# Fitting an antibody to a helix and strand of cytidine deaminase

A surface that mixes small hydrophobic side chains with polar and charged ones poses a chemical problem: a binder must cover it closely while finding partners for the groups it takes away from water. Here that surface was a helix and its neighbouring strands and loops on cytidine deaminase from Pseudomonadota, and the binder was an antibody Fv. Every structure and effect on binding described here came from computation, not experiment.

Target sequence: MDDKMTATLTQKALAARNNAYAPYSRFHVGAALITEDGQVFSGCNVENAAYPEGVCAEAGAISAMVAAGGSRKIASIMVAGKGPAPCLPCGGCRQKIREFATARTCVLVVDEDGALLFKDELHALLPSSFGPENLETGTEGKPA

Starting design: VH: QVQLVQSGAELKKPGASVKLSCKASGYTFTDHAISWVKQATGQGLEWIGEIFPMIDQAYYNEKFKGRATLTADKSTSTAYMELRSLRSEDSAVYFCARSDFNAAELIWGTGTTVTVSS VL: DIQMTQSPSSLSASVGDRVTITCKASDHVNDELAWYQQKPGQAPRLLISGASRLATGVPSRFSGSGTGKDYTLTISSLQPEDFATYYCQQYYVYPETFGGGTKVEIK

Co-folded model of the target and the binder:
Amino acid sequence: MDDKMTATLTQKALAARNNAYAPYSRFHVGAALITEDGQVFSGCNVENAAYPEGVCAEAGAISAMVAAGGSRKIASIMVAGKGPAPCLPCGGCRQKIREFATARTCVLVVDEDGALLFKDELHALLPSSFGPENLETGTEGKPA
Amino acid sequence: QVQLVQSGAELKKPGASVKLSCKASGYTFTDHAISWVKQATGQGLEWIGEIFPMIDQAYYNEKFKGRATLTADKSTSTAYMELRSLRSEDSAVYFCARSDFNAAELIWGTGTTVTVSS
Amino acid sequence: DIQMTQSPSSLSASVGDRVTITCKASDHVNDELAWYQQKPGQAPRLLISGASRLATGVPSRFSGSGTGKDYTLTISSLQPEDFATYYCQQYYVYPETFGGGTKVEIK
Repeated sequence: MDDKMTATLTQKALAARNNAYAPYSRFHVGAALITEDGQVFSGCNVENAAYPEGVCAEAGAISAMVAAGGSRKIASIMVAGKGPAPCLPCGGCRQKIREFATARTCVLVVDEDGALLFKDELHALLPSSFGPENLETGTEGKPA
Repeated sequence: QVQLVQSGAELKKPGASVKLSCKASGYTFTDHAISWVKQATGQGLEWIGEIFPMIDQAYYNEKFKGRATLTADKSTSTAYMELRSLRSEDSAVYFCARSDFNAAELIWGTGTTVTVSS
Repeated sequence: DIQMTQSPSSLSASVGDRVTITCKASDHVNDELAWYQQKPGQAPRLLISGASRLATGVPSRFSGSGTGKDYTLTISSLQPEDFATYYCQQYYVYPETFGGGTKVEIK
């Protein structure tokens, strides 16, 4: 991923983070993804008084992608949260990303100032994962 | 309504500097990048660079690196381009443009004419 | 740097004509290509992005096509307001680069 795309996703993730609804934890997260056809979508965490009903930033970005009706293949996803520890996607959000991931899908994390804290492929974060191919029989566990 | 209002025409001598402004309104300034584009009289368009105000980071065409400086003032929602060591070939109209999130809908400023003559 | 070569540099056409303008990149640009229209004394106006996505408010007589290195802007039935200069732009990698322009003149 080149400098242009990294800067674009960083700015969009931070912009989304600024709009996060997190009155209970006060932990604001933004996410921005780019599809393989070059479209960018963002989202932020939305907490709920019934805690299990919260929505992560990554899920928000994915919802925007799907609602737009174009490509559903995620090339890269950027997550913005408070440092210095990288705000990595939780296990559930990794699985949500996996649904739309390719073998090359990359996950990046920046801090609140846009400094890169983490970069790796999704399959490194979620190895040997269950995916859509497992429901098509005979293809489970293979890289896309 | 999204608007990019650029500063007025500049007349400069070779060797001088110029600092052009681009005041943005109608949107959250830090949510979008600002690009700068040169158009010399009767010529095409040439990308100078862009700045991301949210992260205060600028990227440049190598042709202008070392002479151009892009900055942004978040408190006034204004982007700036300074061009140093002016030459006659720097005479042009300079545009700022806001990029859209999906890179699909650039909104261009009105342009600033810079004339460099002895 | 990716060079964008636009053809023709100018053309003359009549109202109602089909006009085709081409843009060739020196390397692939992954369909991250835009088309602009510019009239004298005005800023450029976005017509097409992503090689084929029509910008908001742009008439459907404008269309974009192509992939890889070779891209085309088509005006299916030229109107009086379409006499202008047209530019392609790649925005895939820095530095972003423009084609040399195509001036469309009334015949």

HC and LC mark the antibody's heavy and light chains, and residues without a prefix belong to the target. Numbering is sequential along each chain.

## Step 1. HC F52→L

HC F52, in CDR-H2, lay against A7, T8 and Q11 on the target helix. The leucine variant was predicted to bind worse, so the starting design remained the current lead. Leucine kept A7 and Q11 but lost T8, while HC I55 lost A7 and HC Y59 lost D3. The broad ring probably helped seat its neighbours too.

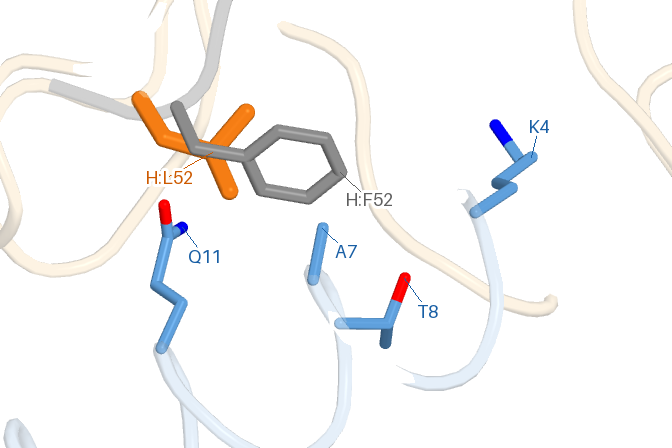
HC F52→L beside K4, A7, T8 and Q11, with the old side chain gray, the new one orange and target residues blue. Only one of the repeated predictions is pictured each time, with dashes for its possible hydrogen bonds; only those that persist from model to model count as bonds in the text.

## Step 2. HC F52→E

The same ring over A7, T8 and Q11 gave way to glutamate. This was predicted to be very harmful and was discarded. No reliable pose emerged, though a charge plausibly suited this packing position poorly.

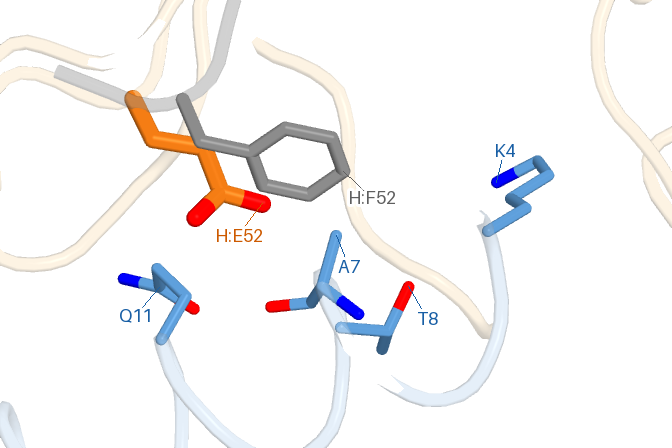
HC F52→E with target K4, A7, T8 and Q11.

## Step 3. LC Y92→A

LC Y92, in CDR-L3, only grazed D2 and K4. Trimming it to alanine was predicted to be harmless, but brought no gain and was not kept. Alanine still brushed K4, and the ring apparently contributed little.

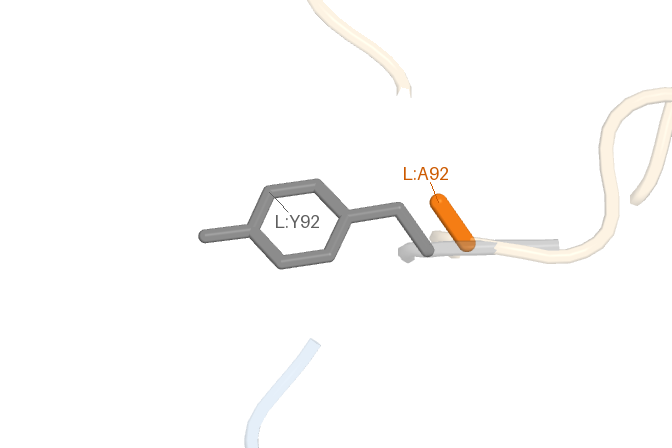
LC Y92→A, with no target residue close enough to draw.

## Step 4. LC R53→G

LC R53, in CDR-L2, formed a hydrogen bond to Q39 on a target strand. With glycine there, the design was predicted to bind worse, and arginine stayed. Glycine made no lasting target contact, so the cost probably reflected the missing bond, perhaps along with a looser loop.

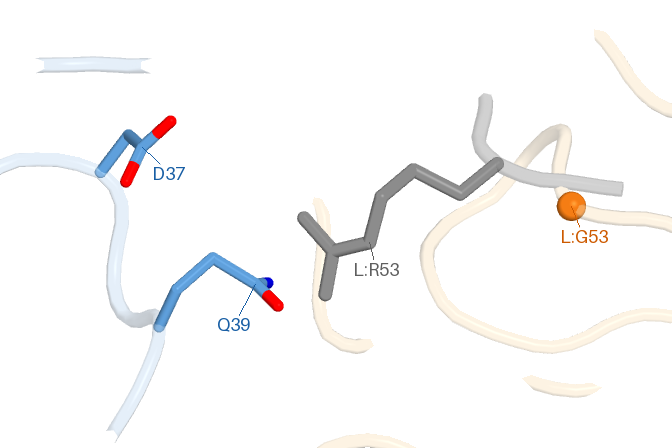
LC R53→G with target D37 and Q39.

## Step 5. HC N102→Q

HC N102, in CDR-H3, hydrogen-bonded to the backbone of V40. Lengthening it to glutamine was predicted to be harmful, and the current lead stood. Glutamine rested against V40 without the bond, suggesting that one extra methylene put the amide out of register.

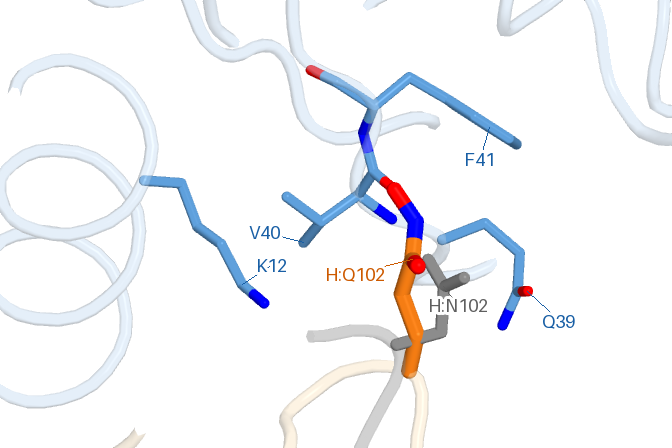
HC N102→Q with target K12, Q39, V40 and F41.

## Step 6. HC I55→F

HC I55, in CDR-H2, touched only A7. The phenylalanine variant was predicted to bind better and became the current lead. Its ring reached A7, T10, Q11 and L14, and spanning two turns of the helix likely buried more nonpolar surface.

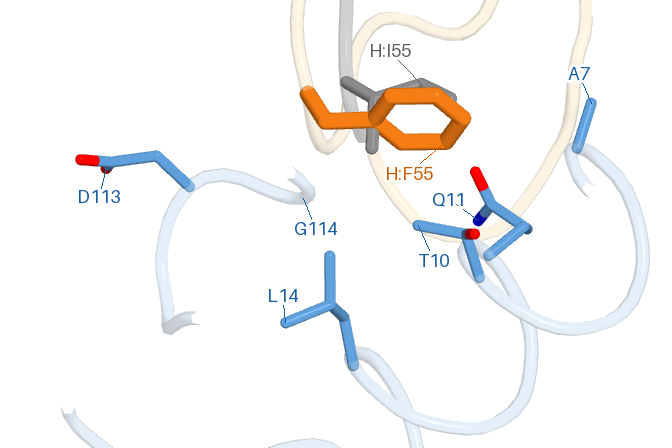
HC I55→F with target residues including A7, T10, Q11 and L14.

## Step 7. HC D31→Y + LC R53→L

HC D31, in CDR-H1, made a backbone hydrogen bond to Q11, while LC R53 by now only skimmed Q39. Together the replacements were predicted to be very harmful, and both were dropped.

Tyrosine met A15 but lacked the Q11 bond, and leucine still skimmed Q39. Elsewhere, HC N102 gained packing against V40 and LC E32 against G38, but HC F55 lost L14. The losses along the helix may have outweighed the gains, though neither replacement could be blamed alone.

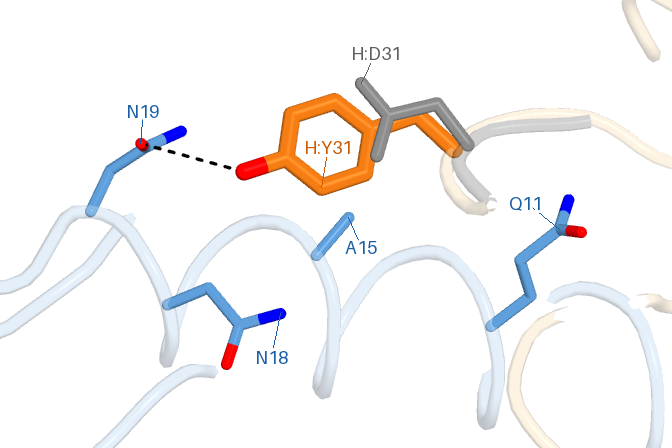
HC D31→Y with target Q11, A15, N18 and N19.

## Step 8. HC F101→L + LC V93→Y

HC F101, in CDR-H3, bridged helix and strand through K4, M5, T8 and V40, whereas LC V93, in CDR-L3, hardly reached D2 and K4. This variant was predicted to bind worse and was set aside. Leucine touched only T8 and K12, and tyrosine settled against D2. Losing the aromatic bridge was a plausible cause, but it was not tested separately.

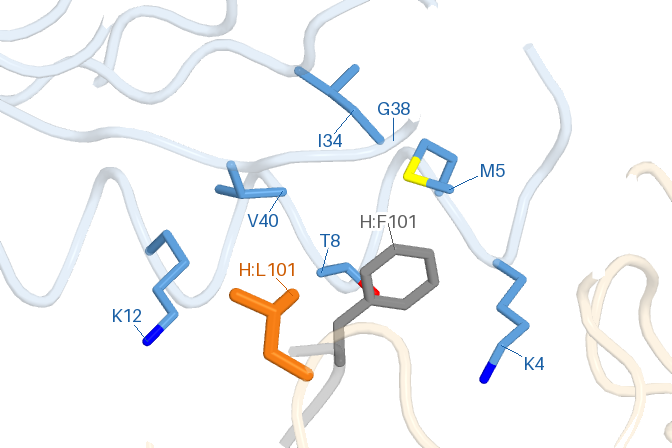
HC F101→L with target residues including K4, M5, T8, K12 and V40.

## Step 9. HC D100→E + LC N30→L

HC D100, in CDR-H3, formed a salt bridge with K12, and LC N30, in CDR-L1, lightly touched E36, D37 and G38. The resulting design was predicted to bind far worse, leaving the current lead unchanged. Neither new side chain held a target contact. The broken salt bridge, a nonpolar leucine near an acidic loop, or both could have been responsible.

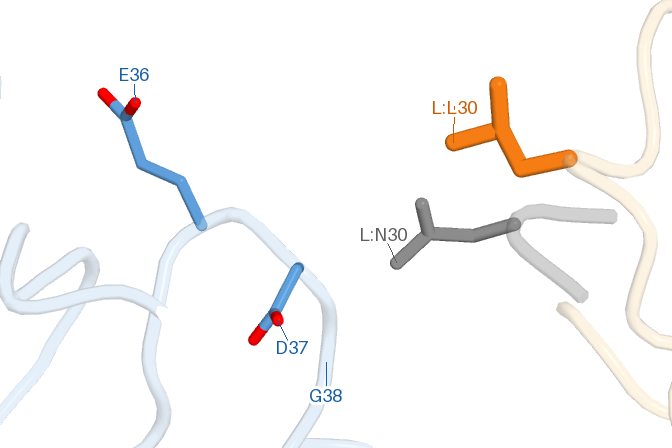
LC N30→L with target E36, D37 and G38.

## Step 10. HC F55→M + LC Y91→L

HC F55 covered A7, T10, Q11 and L14, while LC Y91, in CDR-L3, had only a glancing contact with K4. The pair was predicted to be helpful, and both replacements entered the current lead. Methionine kept A7, T10 and Q11 but gave up L14, and LC L91 made a backbone hydrogen bond to K4. Leucine may have let its loop sit closer, although the credit could not be divided.

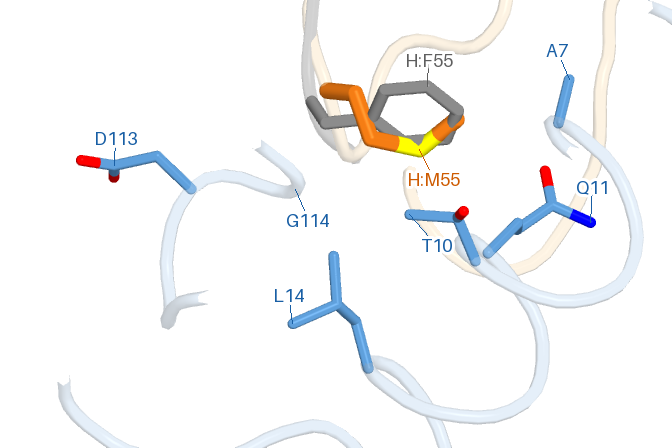
HC F55→M with target residues including A7, T10, Q11 and L14.

## Step 11. LC Y94→R

LC Y94, in CDR-L3, leaned on D3 and K4. Arginine was predicted to be very harmful and was not adopted. The complex could not be modelled with confidence, so any explanation was tentative: the replacement removed a flat packing surface and may have put positive charge beside K4.

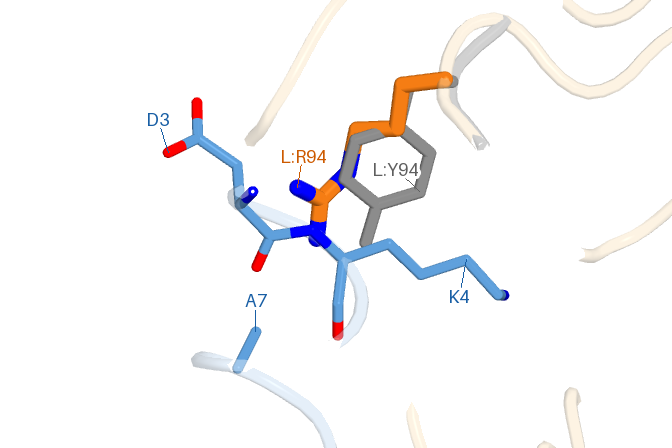
LC Y94→R laid onto the earlier design's pose, with target D3, K4 and A7.

## Step 12. HC M54→L + LC N30→S

HC M54, in CDR-H2, lay across Q11, L14 and A15, and LC N30 brushed D37 and G38. Predicted to bind worse, this variant was not carried forward. Leucine retained L14 and A15 but lost Q11, serine found no stable partner, and HC N102 lost its bond to V40. Branched leucine may have followed the helix less well than methionine, but serine could also have contributed.

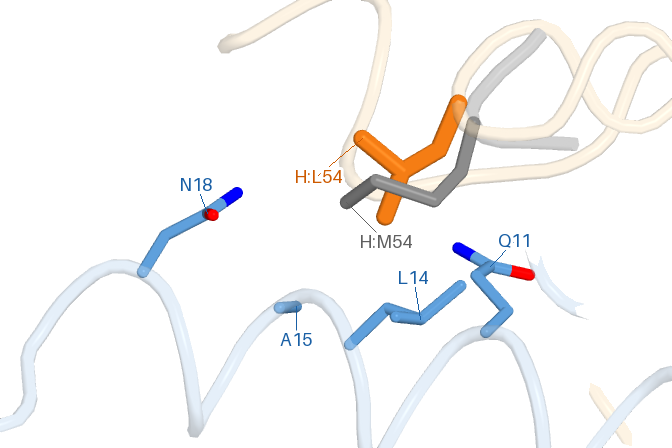
HC M54→L with target Q11, L14, A15 and N18.

## Step 13. HC M55→I

HC M55 contacted A7, T10 and Q11. With the original isoleucine restored, the design was predicted to bind far worse, so methionine stayed. Isoleucine again reached only A7, and LC Y94 lost D3. Together with step 6, this suggested that reach along the helix mattered, though it did not rank methionine against phenylalanine.

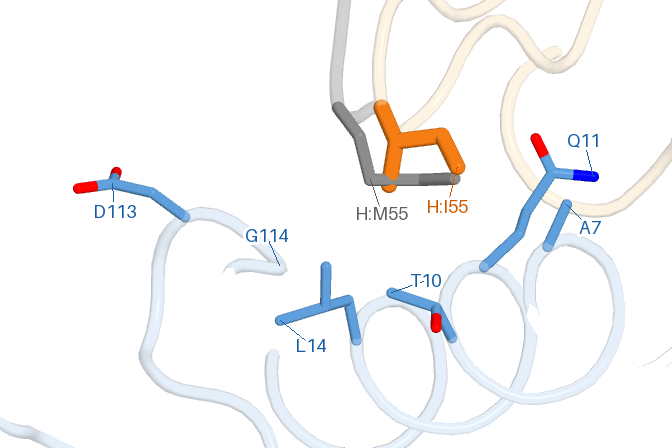
HC M55→I with target residues including A7, T10, Q11 and L14.

## Step 14. HC D100→E

In the current lead, HC D100 only just reached K12. Glutamate alone was predicted to be harmless but no improvement, and aspartate was retained. A salt bridge to K12 formed, while the hydrogen bonds from HC N102 to V40 and LC L91 to K4 disappeared, perhaps cancelling the gain. This cast suspicion on LC N30→L in step 9, although the surrounding design had since changed.

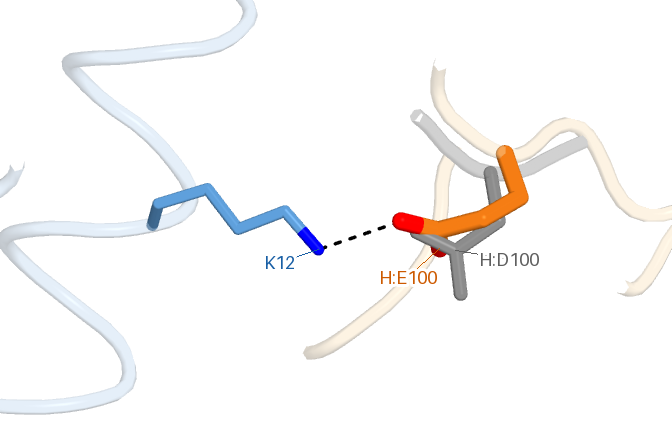
HC D100→E with target K12.

## Step 15. HC F101→M + LC Y94→E

HC F101 nestled among K4, M5, T8, I34 and V40, and LC Y94 rested on D3 and K4. Replacing both was predicted to be very harmful, and the current lead held. No dependable pose was available to explain why, but removing two rings and adding an acid near D3 were plausible costs.

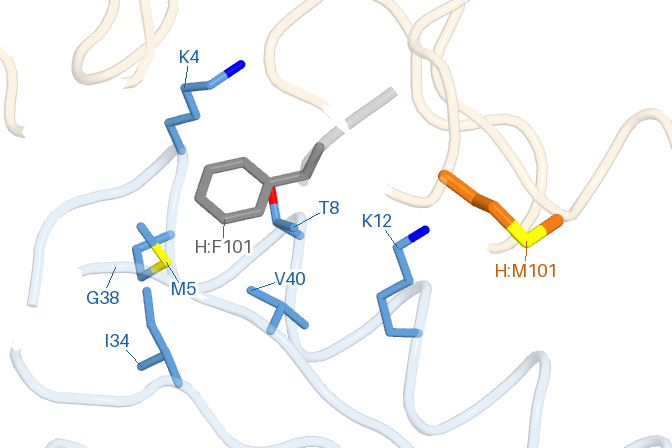
HC F101→M laid onto the earlier design's pose, with target residues including K4, M5, T8, I34 and V40.

## The resulting design

The best design came from step 10 and carried HC I55→M + LC Y91→L relative to the start. It was predicted to bind far better than the starting design, with a confidently modelled interface.

Final sequence: VH: QVQLVQSGAELKKPGASVKLSCKASGYTFTDHAISWVKQATGQGLEWIGEIFPMMDQAYYNEKFKGRATLTADKSTSTAYMELRSLRSEDSAVYFCARSDFNAAELIWGTGTTVTVSS VL: DIQMTQSPSSLSASVGDRVTITCKASDHVNDELAWYQQKPGQAPRLLISGASRLATGVPSRFSGSGTGKDYTLTISSLQPEDFATYYCQQLYVYPETFGGGTKVEIK

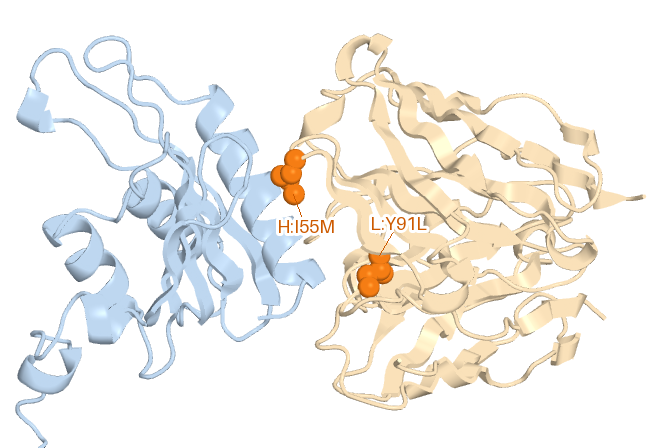
The whole final complex, with the target pale blue, the binder pale orange and side chains that differ from the start as orange spheres.

## What this target wants from a binder

Along the helix, the predictions favored broad hydrophobic coverage: a ring at HC 52, methionine at HC 54 and a long-reaching side chain such as methionine or phenylalanine at HC 55. HC Y59 and the backbone of HC D31 added further contacts.

Beside the strand, they favored the short amide of HC N102 at the V40 backbone and arginine over glycine at LC 53, with aromatic HC F101 linking strand and helix. Around K4, the preferred design combined the LC Y94 ring, a backbone bond from LC L91 and a salt bridge from LC E96. Support for the choices at HC 54, HC 101 and LC 91 came only from paired replacements.

The LC Y92 ring appeared dispensable. Otherwise, the predictions argued against trading well-packed rings for smaller or charged side chains, returning to isoleucine at HC 55, or lengthening the amide at HC 102.